Engineering an antibody Fv against a DsbA family protein

The target is a DsbA family protein from Streptomyces, with the sequence: MSESTTPASPVVLEAWFDLQCPDCFKALDDVRALREKYGERVDVQLRHFPLAKHKHAYAAAQAAEEAFAQGRGWAYAEALLARTEELGERGEPVLLEVARELGLDAEEFDTALIDGRHLLTVDADEAEGKAVKVTGTPTYVIGGERLDGGQSQDGLRARIEEIADRLLAGA

The starting Fv, numbered sequentially along each chain, is: VH: QVQLVQSGAEVKKPGASVKVSCKAFGYTFTTSYIHWVRQAPGQGLEWVGWIRPRSGTTNYAQKFQGRVTMTRDTSISTAYMELSRLRSDDTAVYYCARSVGSSGRIPPFLYWGQGTMVTVSS VL: DIQMTQSPSSVSASVGDRVTIACRASQSIGLSLNWYQQRPGKAPQLLIYAASLLLSGVPSRFSGSGSGTDFTLTINSLQPEDFATYYCQQSYSSRATFGGGTKLEIK

Backbone model:
Amino acid sequence: MSESTTPASPVVLEAWFDLQCPDCFKALDDVRALREKYGERVDVQLRHFPLAKHKHAYAAAQAAEEAFAQGRGWAYAEALLARTEELGERGEPVLLEVARELGLDAEEFDTALIDGRHLLTVDADEAEGKAVKVTGTPTYVIGGERLDGGQSQDGLRARIEEIADRLLAGA
Amino acid sequence: QVQLVQSGAEVKKPGASVKVSCKAFGYTFTTSYIHWVRQAPGQGLEWVGWIRPRSGTTNYAQKFQGRVTMTRDTSISTAYMELSRLRSDDTAVYYCARSVGSSGRIPPFLYWGQGTMVTVSS
Amino acid sequence: DIQMTQSPSSVSASVGDRVTIACRASQSIGLSLNWYQQRPGKAPQLLIYAASLLLSGVPSRFSGSGSGTDFTLTINSLQPEDFATYYCQQSYSSRATFGGGTKLEIK
């Protein structure tokens, strides 16, 4: 989140992800490209939608929030998404291993996974995702429009860019 | 266990400045936002702004732009709010409050300081 | 900034009553609405976040509902400790704003 004394609000692109979801790993190419293209004009936000079928997704969402608090949120999310099968098999140890590999404060990170400090954020995201009819991941929301980002990405990034460009022009 | 302890009451004259402190206990200071919220006697809550202690980045309500400065000293886990060019309608209780998380939305204010009464009178 | 309008500004009620407090946002904020209770002389306390999620330890007689621009806090079967002032607050934007408050007084 980029802040100055009185900035105009950026266009918000919500990326509704499950951090144990292999399709969200594939979606990172779009996320990187969009962040590179728009910089601070578009705020690409990680929104948590842990799917019930993914045993460790809820814990992974909390871990990502701690990484954001420590200033390495997207780096953490990307590194974790590269290891979804391992996360599924081994669980919480993987969350801490990724934190250490990125040089995060591992003691604070481990505490954050236990003390529930991020539960409100993850619970609020899940409730809002359901309310805007997110049913799978990845799903994008921009300008009030929900875009399902399943297996095919043909045209998806272009549609997101079209909406973002329209919103930036009207700002 | 999480606790925010604020500095004591202040009495100031119009035109002066006040600096209120908020010391954090029971968590890693740099993992959250510190918000400042004020409440004039008999009135509602008014958000003044926030600071991210890790970076020192701030965001102020439009009304306070140019008069408020929020800072922190991470070595003593303390946030500060300074309000300048005080006038009588700045008389209020000033609260600090903590929210946690930073992925794009500011979480609710779960922990609050006890408040600091600032009285501005001639 | 997003304006939050609360109504009524005050309400008188008796123990056992059901009270509904309204909050309206000047633009859609999805579910990004929190409710706080403030007892006299105390700092506010979070009751409800994400419009309808009760904070752990908050009695089940409190409930929140709504989305978009219109939200309500409902207190069923008022208890003596519920006589306080209630504030809504949007957390949709990076600049939080509060409603004007609703003072709940004993009749």

All structures and binding outcomes here are computational predictions, and none has been measured.

1. Assuming the binder acquires VL L53W, the complex is predicted to be much less stable. The leucine, in CDR-L2, rests against target D123, whereas the tryptophan variant cannot be placed reliably on the target. The ring may be too bulky here, and the starting design remains the current lead.

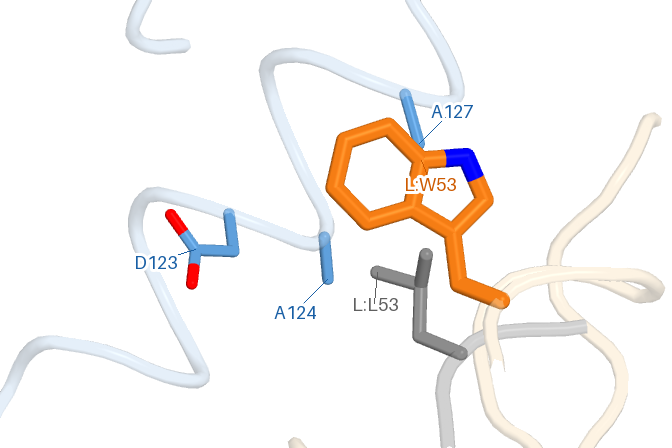
VL L53W is shown with the old side chain in gray, the new one in orange, and target D123, A124 and A127 in blue. Dashes in these pictures mark polar contacts in a single prediction; a bond that most other predictions lack is treated as absent in the text.

2. The swap VH P108M has a strongly unfavorable predicted effect on binding. This CDR-H3 proline only grazes target L120, yet with methionine no dependable binding arrangement emerges. Proline restricts the backbone, so its value may lie in shaping the loop. The swap is dropped.

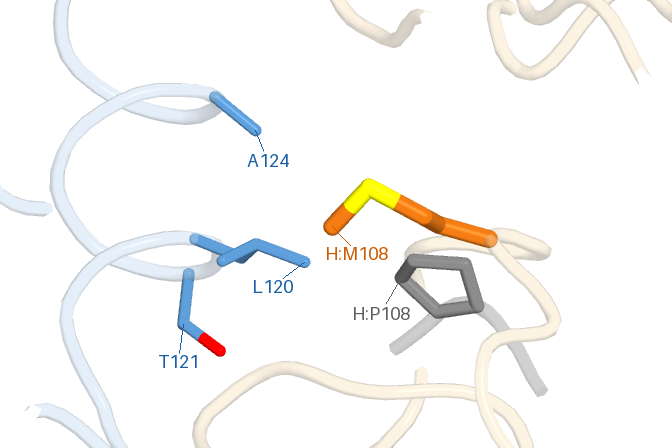
VH P108M is shown beside target L120, T121 and A124.

3. The VH R105W variant is predicted to reduce affinity sharply. The CDR-H3 arginine forms a salt bridge with target E128 and lies against target R47 despite their like charges. Tryptophan cannot pair with an acid in this way, which may be why the variant's placement becomes uncertain. Arginine stays.

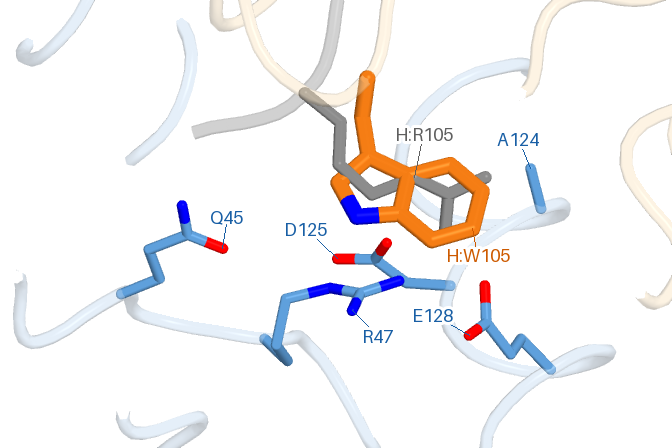
VH R105W is shown among target Q45, R47, A124, D125 and E128.

4. With VH N59K, the complex is expected to be less stable. The CDR-H2 asparagine brushes target E3, while lysine finds no lasting partner. Elsewhere, VL Y49 gains contact with target D123. These small shifts do not explain the decline, and the current lead stands.

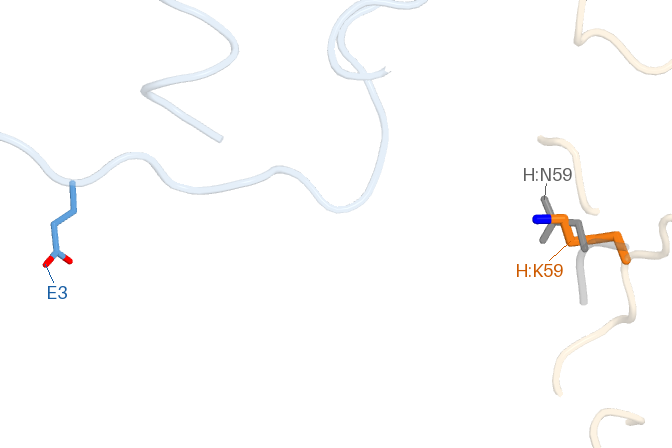
VH N59K is shown near target E3.

5. Together, VL S32T and VL Y49M are computed to be highly unfavorable for binding. VL S32 in CDR-L1 just reaches target E128, and framework residue VL Y49 leans on target L120. The variant has no trustworthy modelled position. Losing the aromatic ring is a plausible cause, but either swap could be responsible, and neither is kept.

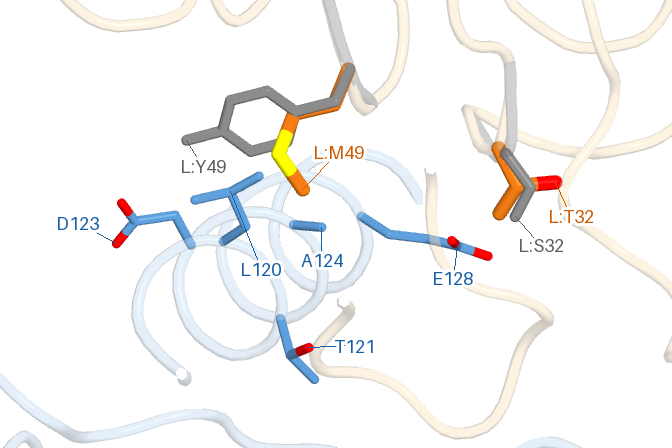
VL Y49M and VL S32T are overlaid on the earlier design's pose, with target L120, T121, D123, A124 and E128.

6. The variant carrying VH R54L and VL S94L is predicted to be roughly affinity-neutral. In CDR-H2, leucine preserves the arginine's contact with target Q70 but gives up its hydrogen bond to the target A69 backbone, suggesting that this bond is dispensable. The CDR-L3 swap loses a faint contact with target E3. The current lead is unchanged.

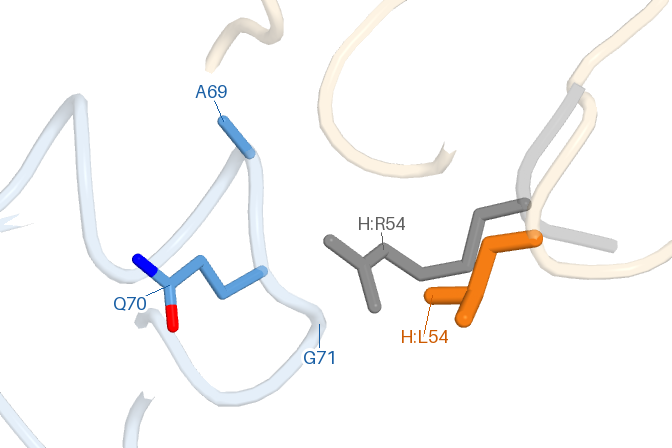
VH R54L is shown with target A69, Q70 and G71.

7. If the binder acquires VH R54G and VH T57D, the modelled complex is probably less stable. Glycine loses the contacts with both target A69 and Q70, while VH position 57, also in CDR-H2, has no persistent partner before or after. Comparison with step 6 suggests that contact with target Q70 is useful, though the added aspartate could also matter. Both swaps are set aside.

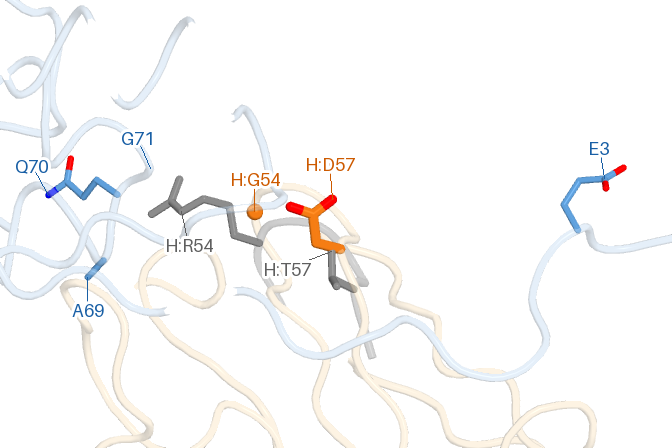
VH R54G and VH T57D are shown with target E3, A69, Q70 and G71.

8. The swap VH S102G has a favorable predicted effect on binding. The CDR-H3 serine skims target E65 and F68, and glycine adds only a light touch on target A69. So small a change hardly accounts for the gain; glycine may let the loop bend more comfortably. This variant becomes the current lead.

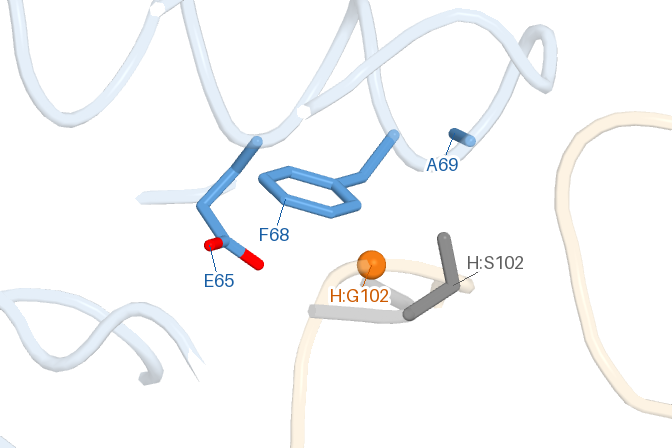
VH S102G is shown beside target E65, F68 and A69.

9. The pair VH T28S and VH V100P is predicted to enhance affinity greatly. In CDR-H1, serine stays against target E108 but lacks the threonine's hydrogen bond. In CDR-H3, valine's packing against target R117 gives way to light proline contacts with target R117 and H118, and VH R105 stops resting on target R47. The contacts do not explain the improvement, although proline might stiffen the loop in a useful shape. Both swaps join the current lead.

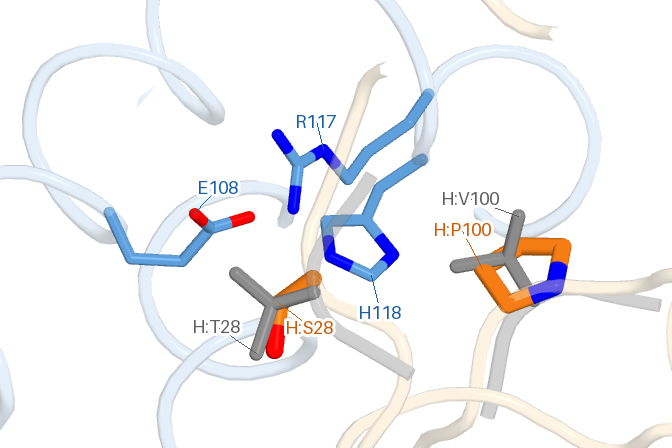
VH T28S and VH V100P are shown with target E108, R117 and H118.

10. Assuming the binder takes on VH P100R and VH G101K, the complex is expected to be far less stable. The proline lightly meets target R117 and H118, and the glycine target E65, A69 and H118. Afterward, the binder's placement is unreliable. Long, positive side chains may crowd CDR-H3, alter its shape or repel target R117. The pair is discarded.

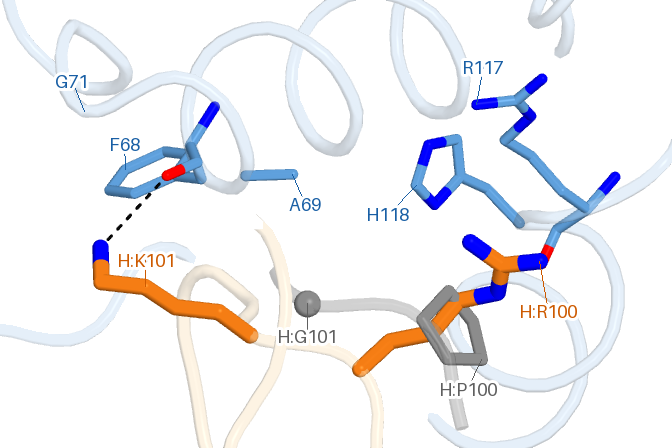
VH P100R and VH G101K are shown with target F68, A69, G71, R117 and H118.

11. The combined effect of VL G30R and VL S91T is computed to be favorable for binding. Where glycine has no stable contact, the CDR-L1 arginine forms salt bridges with target E14 and E128, though it also approaches the positive target R47. VH R105 trades its bridge to target E128 for one to target E65, hydrogen bonds to the target L46 backbone and again rests on target R47. VL position 91 in CDR-L3 has no regular partner either way, so the arginine is the likelier contributor, but it is not tested alone. Both swaps are carried forward.

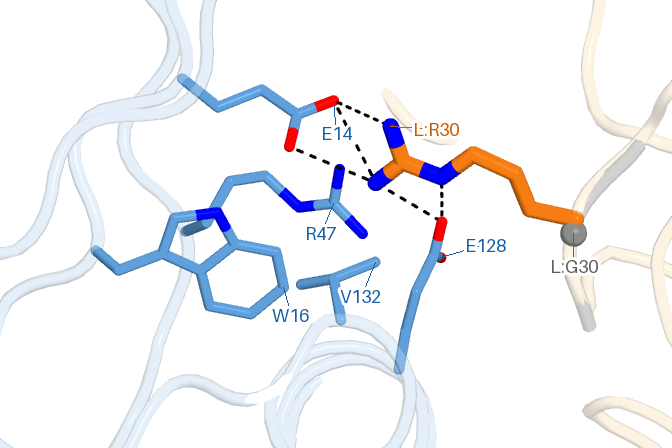
VL G30R is shown among target E14, W16, R47, E128 and V132.

12. The VH G104A variant is predicted to leave affinity about the same. The CDR-H3 glycine makes no sustained contact, and alanine only just reaches target Q45. There appears to be room for a methyl group but little for it to do, so the current lead keeps glycine.

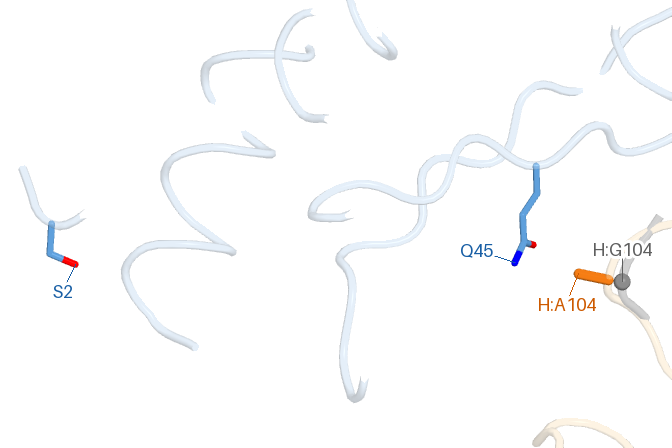
VH G104A is shown near target S2 and Q45.

13. With VH S103W and VL L53K, the modelled complex is much less stable. The CDR-H3 serine hydrogen bonds to target E65 through both backbone and side chain and sits against target F68; tryptophan merely brushes target D43. The lysine adds a salt bridge to target D123, but contacts elsewhere are lost: VH Y27 with target R117, the VH S28 backbone bond to target E108, and VH R105 packing with target D125. VH R98 also nears the like-charged target R117. Losing the serine's bonds plausibly outweighs the new bridge, and neither swap is retained.

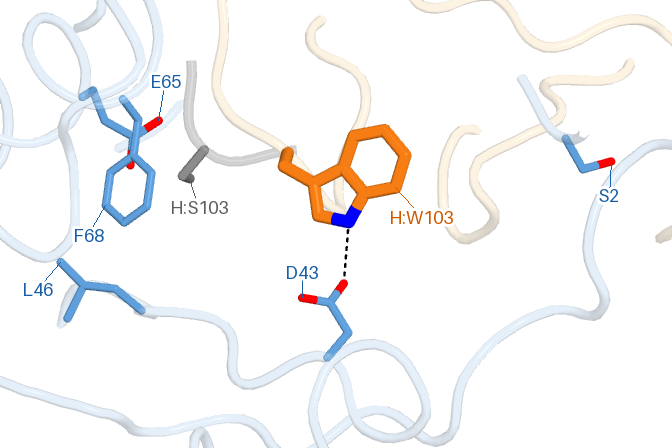
VH S103W is shown with target S2, D43, L46, E65 and F68.

14. Pairing VH R105W with VL R30K has a strongly unfavorable predicted effect. Tryptophan forfeits the salt bridges to target E65 and D125 and the bond to the target L46 backbone, leaving a marginal contact with target D125. Lysine preserves the bridges to target E14 and E128, although VL L31 loses target A131. Read alongside step 3, this points to the tryptophan as the main liability. The current lead holds.

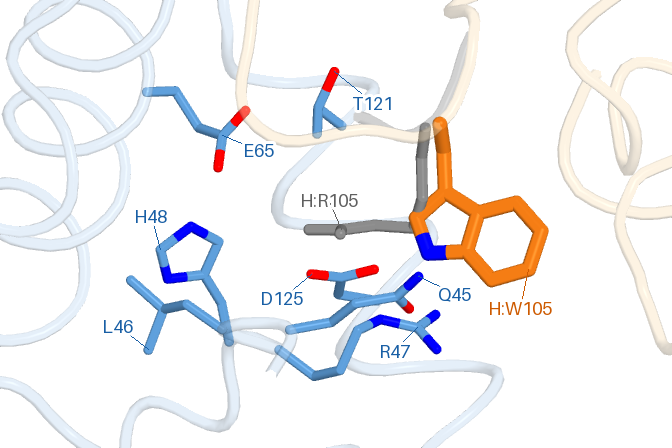
VH R105W is shown among target Q45, L46, R47, H48, E65, T121 and D125.

15. The VH R52Y variant is computed to be about affinity-neutral. The CDR-H2 arginine scarcely reaches target A69, whereas tyrosine hydrogen bonds to that residue's backbone. Meanwhile, VH S28 loses its backbone bond to target E108 and VH R105 its packing against target D125. These changes may cancel, and the swap is not adopted.

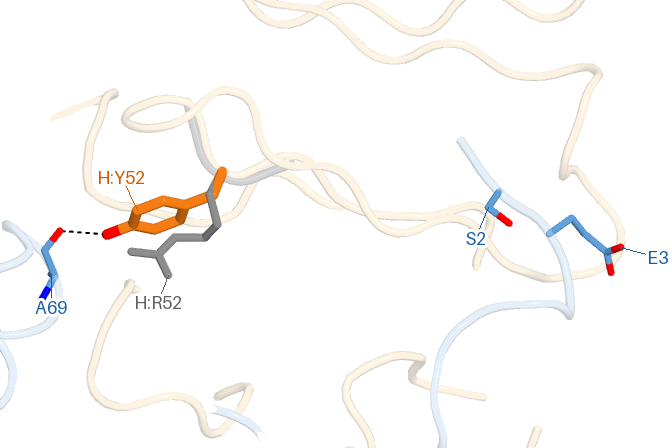
VH R52Y is shown with target S2, E3 and A69.

16. If the binder acquires VH R52K and VL A96V, the complex is predicted to be about as stable as before. Lysine gives up the slight contact with target A69, and VL position 96 in CDR-L3 has no consistent partner with either residue. Neither site seems to contribute much, and the current lead stays.

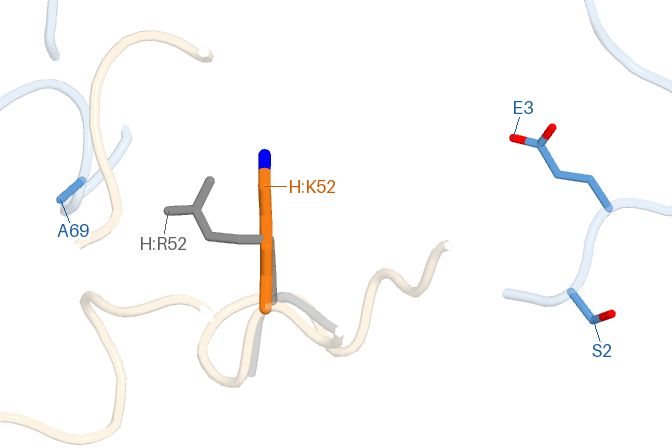
VH R52K is shown with target S2, E3 and A69.

17. The joint effect of VH Y27K and VH P100E is predicted to be roughly neutral for binding. In CDR-H1, tyrosine's packing against target R117 is replaced by a lysine salt bridge to target D115, at the price of a positive charge near target R117. Glutamate lies against target R117, as proline does in the current lead. Gains and costs may balance, and the pair is not kept.

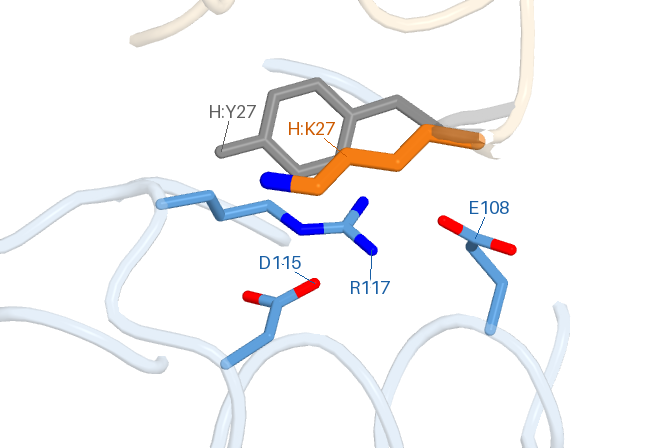
VH Y27K is shown with target E108, D115 and R117.

The best design overall is the lead from step 11, which carries VH T28S, V100P and S102G with VL G30R and S91T. Its interface is modelled with confidence, and its predicted binding is far better than that of the starting Fv.

Its sequence is: VH: QVQLVQSGAEVKKPGASVKVSCKAFGYSFTTSYIHWVRQAPGQGLEWVGWIRPRSGTTNYAQKFQGRVTMTRDTSISTAYMELSRLRSDDTAVYYCARSPGGSGRIPPFLYWGQGTMVTVSS VL: DIQMTQSPSSVSASVGDRVTIACRASQSIRLSLNWYQQRPGKAPQLLIYAASLLLSGVPSRFSGSGSGTDFTLTINSLQPEDFATYYCQQTYSSRATFGGGTKLEIK

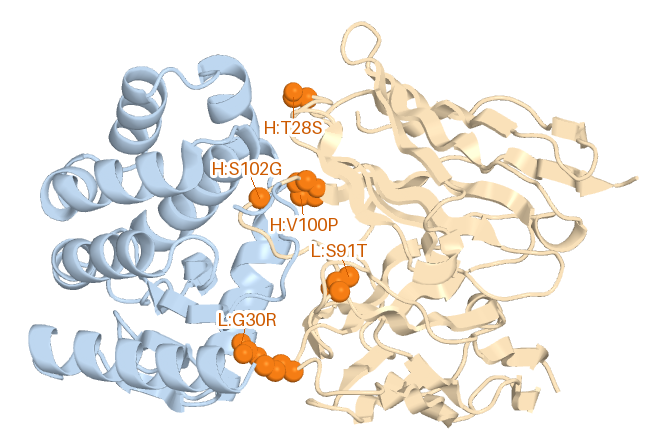
The whole final complex is shown with the target in pale blue, the binder in pale orange and the side chains that differ from the start as orange spheres.

Against this target, the predictions favor positive side chains that reach its acidic residues: arginine at VH 105 for target E65 and D125, and arginine at VL 30 for target E14 and E128. They also favor a CDR-H3 with otherwise compact residues, including serine at VH 103 to hydrogen bond with target E65, glycine at VH 102 and proline at VH 108 against target L120. Proline at VH 100 and serine at VH 28 are favored as a pair, meeting target R117 and E108 respectively.

Around these positions, the favored interface keeps nonpolar and aromatic packing. VL Y49, A50, L53 and L55 cover target L120, D123 and A124, while VL L31 lies across target A127, E128 and A131. VH 54 probably benefits from a side chain long enough to reach target Q70, whereas VH 52 and 104 tolerate the swaps tried. The predictions argue against tryptophan at VH 105 or VL 53, methionine at VH 108 and lysine at VH 59. On the less direct evidence of paired swaps, they also discourage bulk at VH 103, long positive side chains at VH 100 and 101 together, and loss of the ring at VL 49.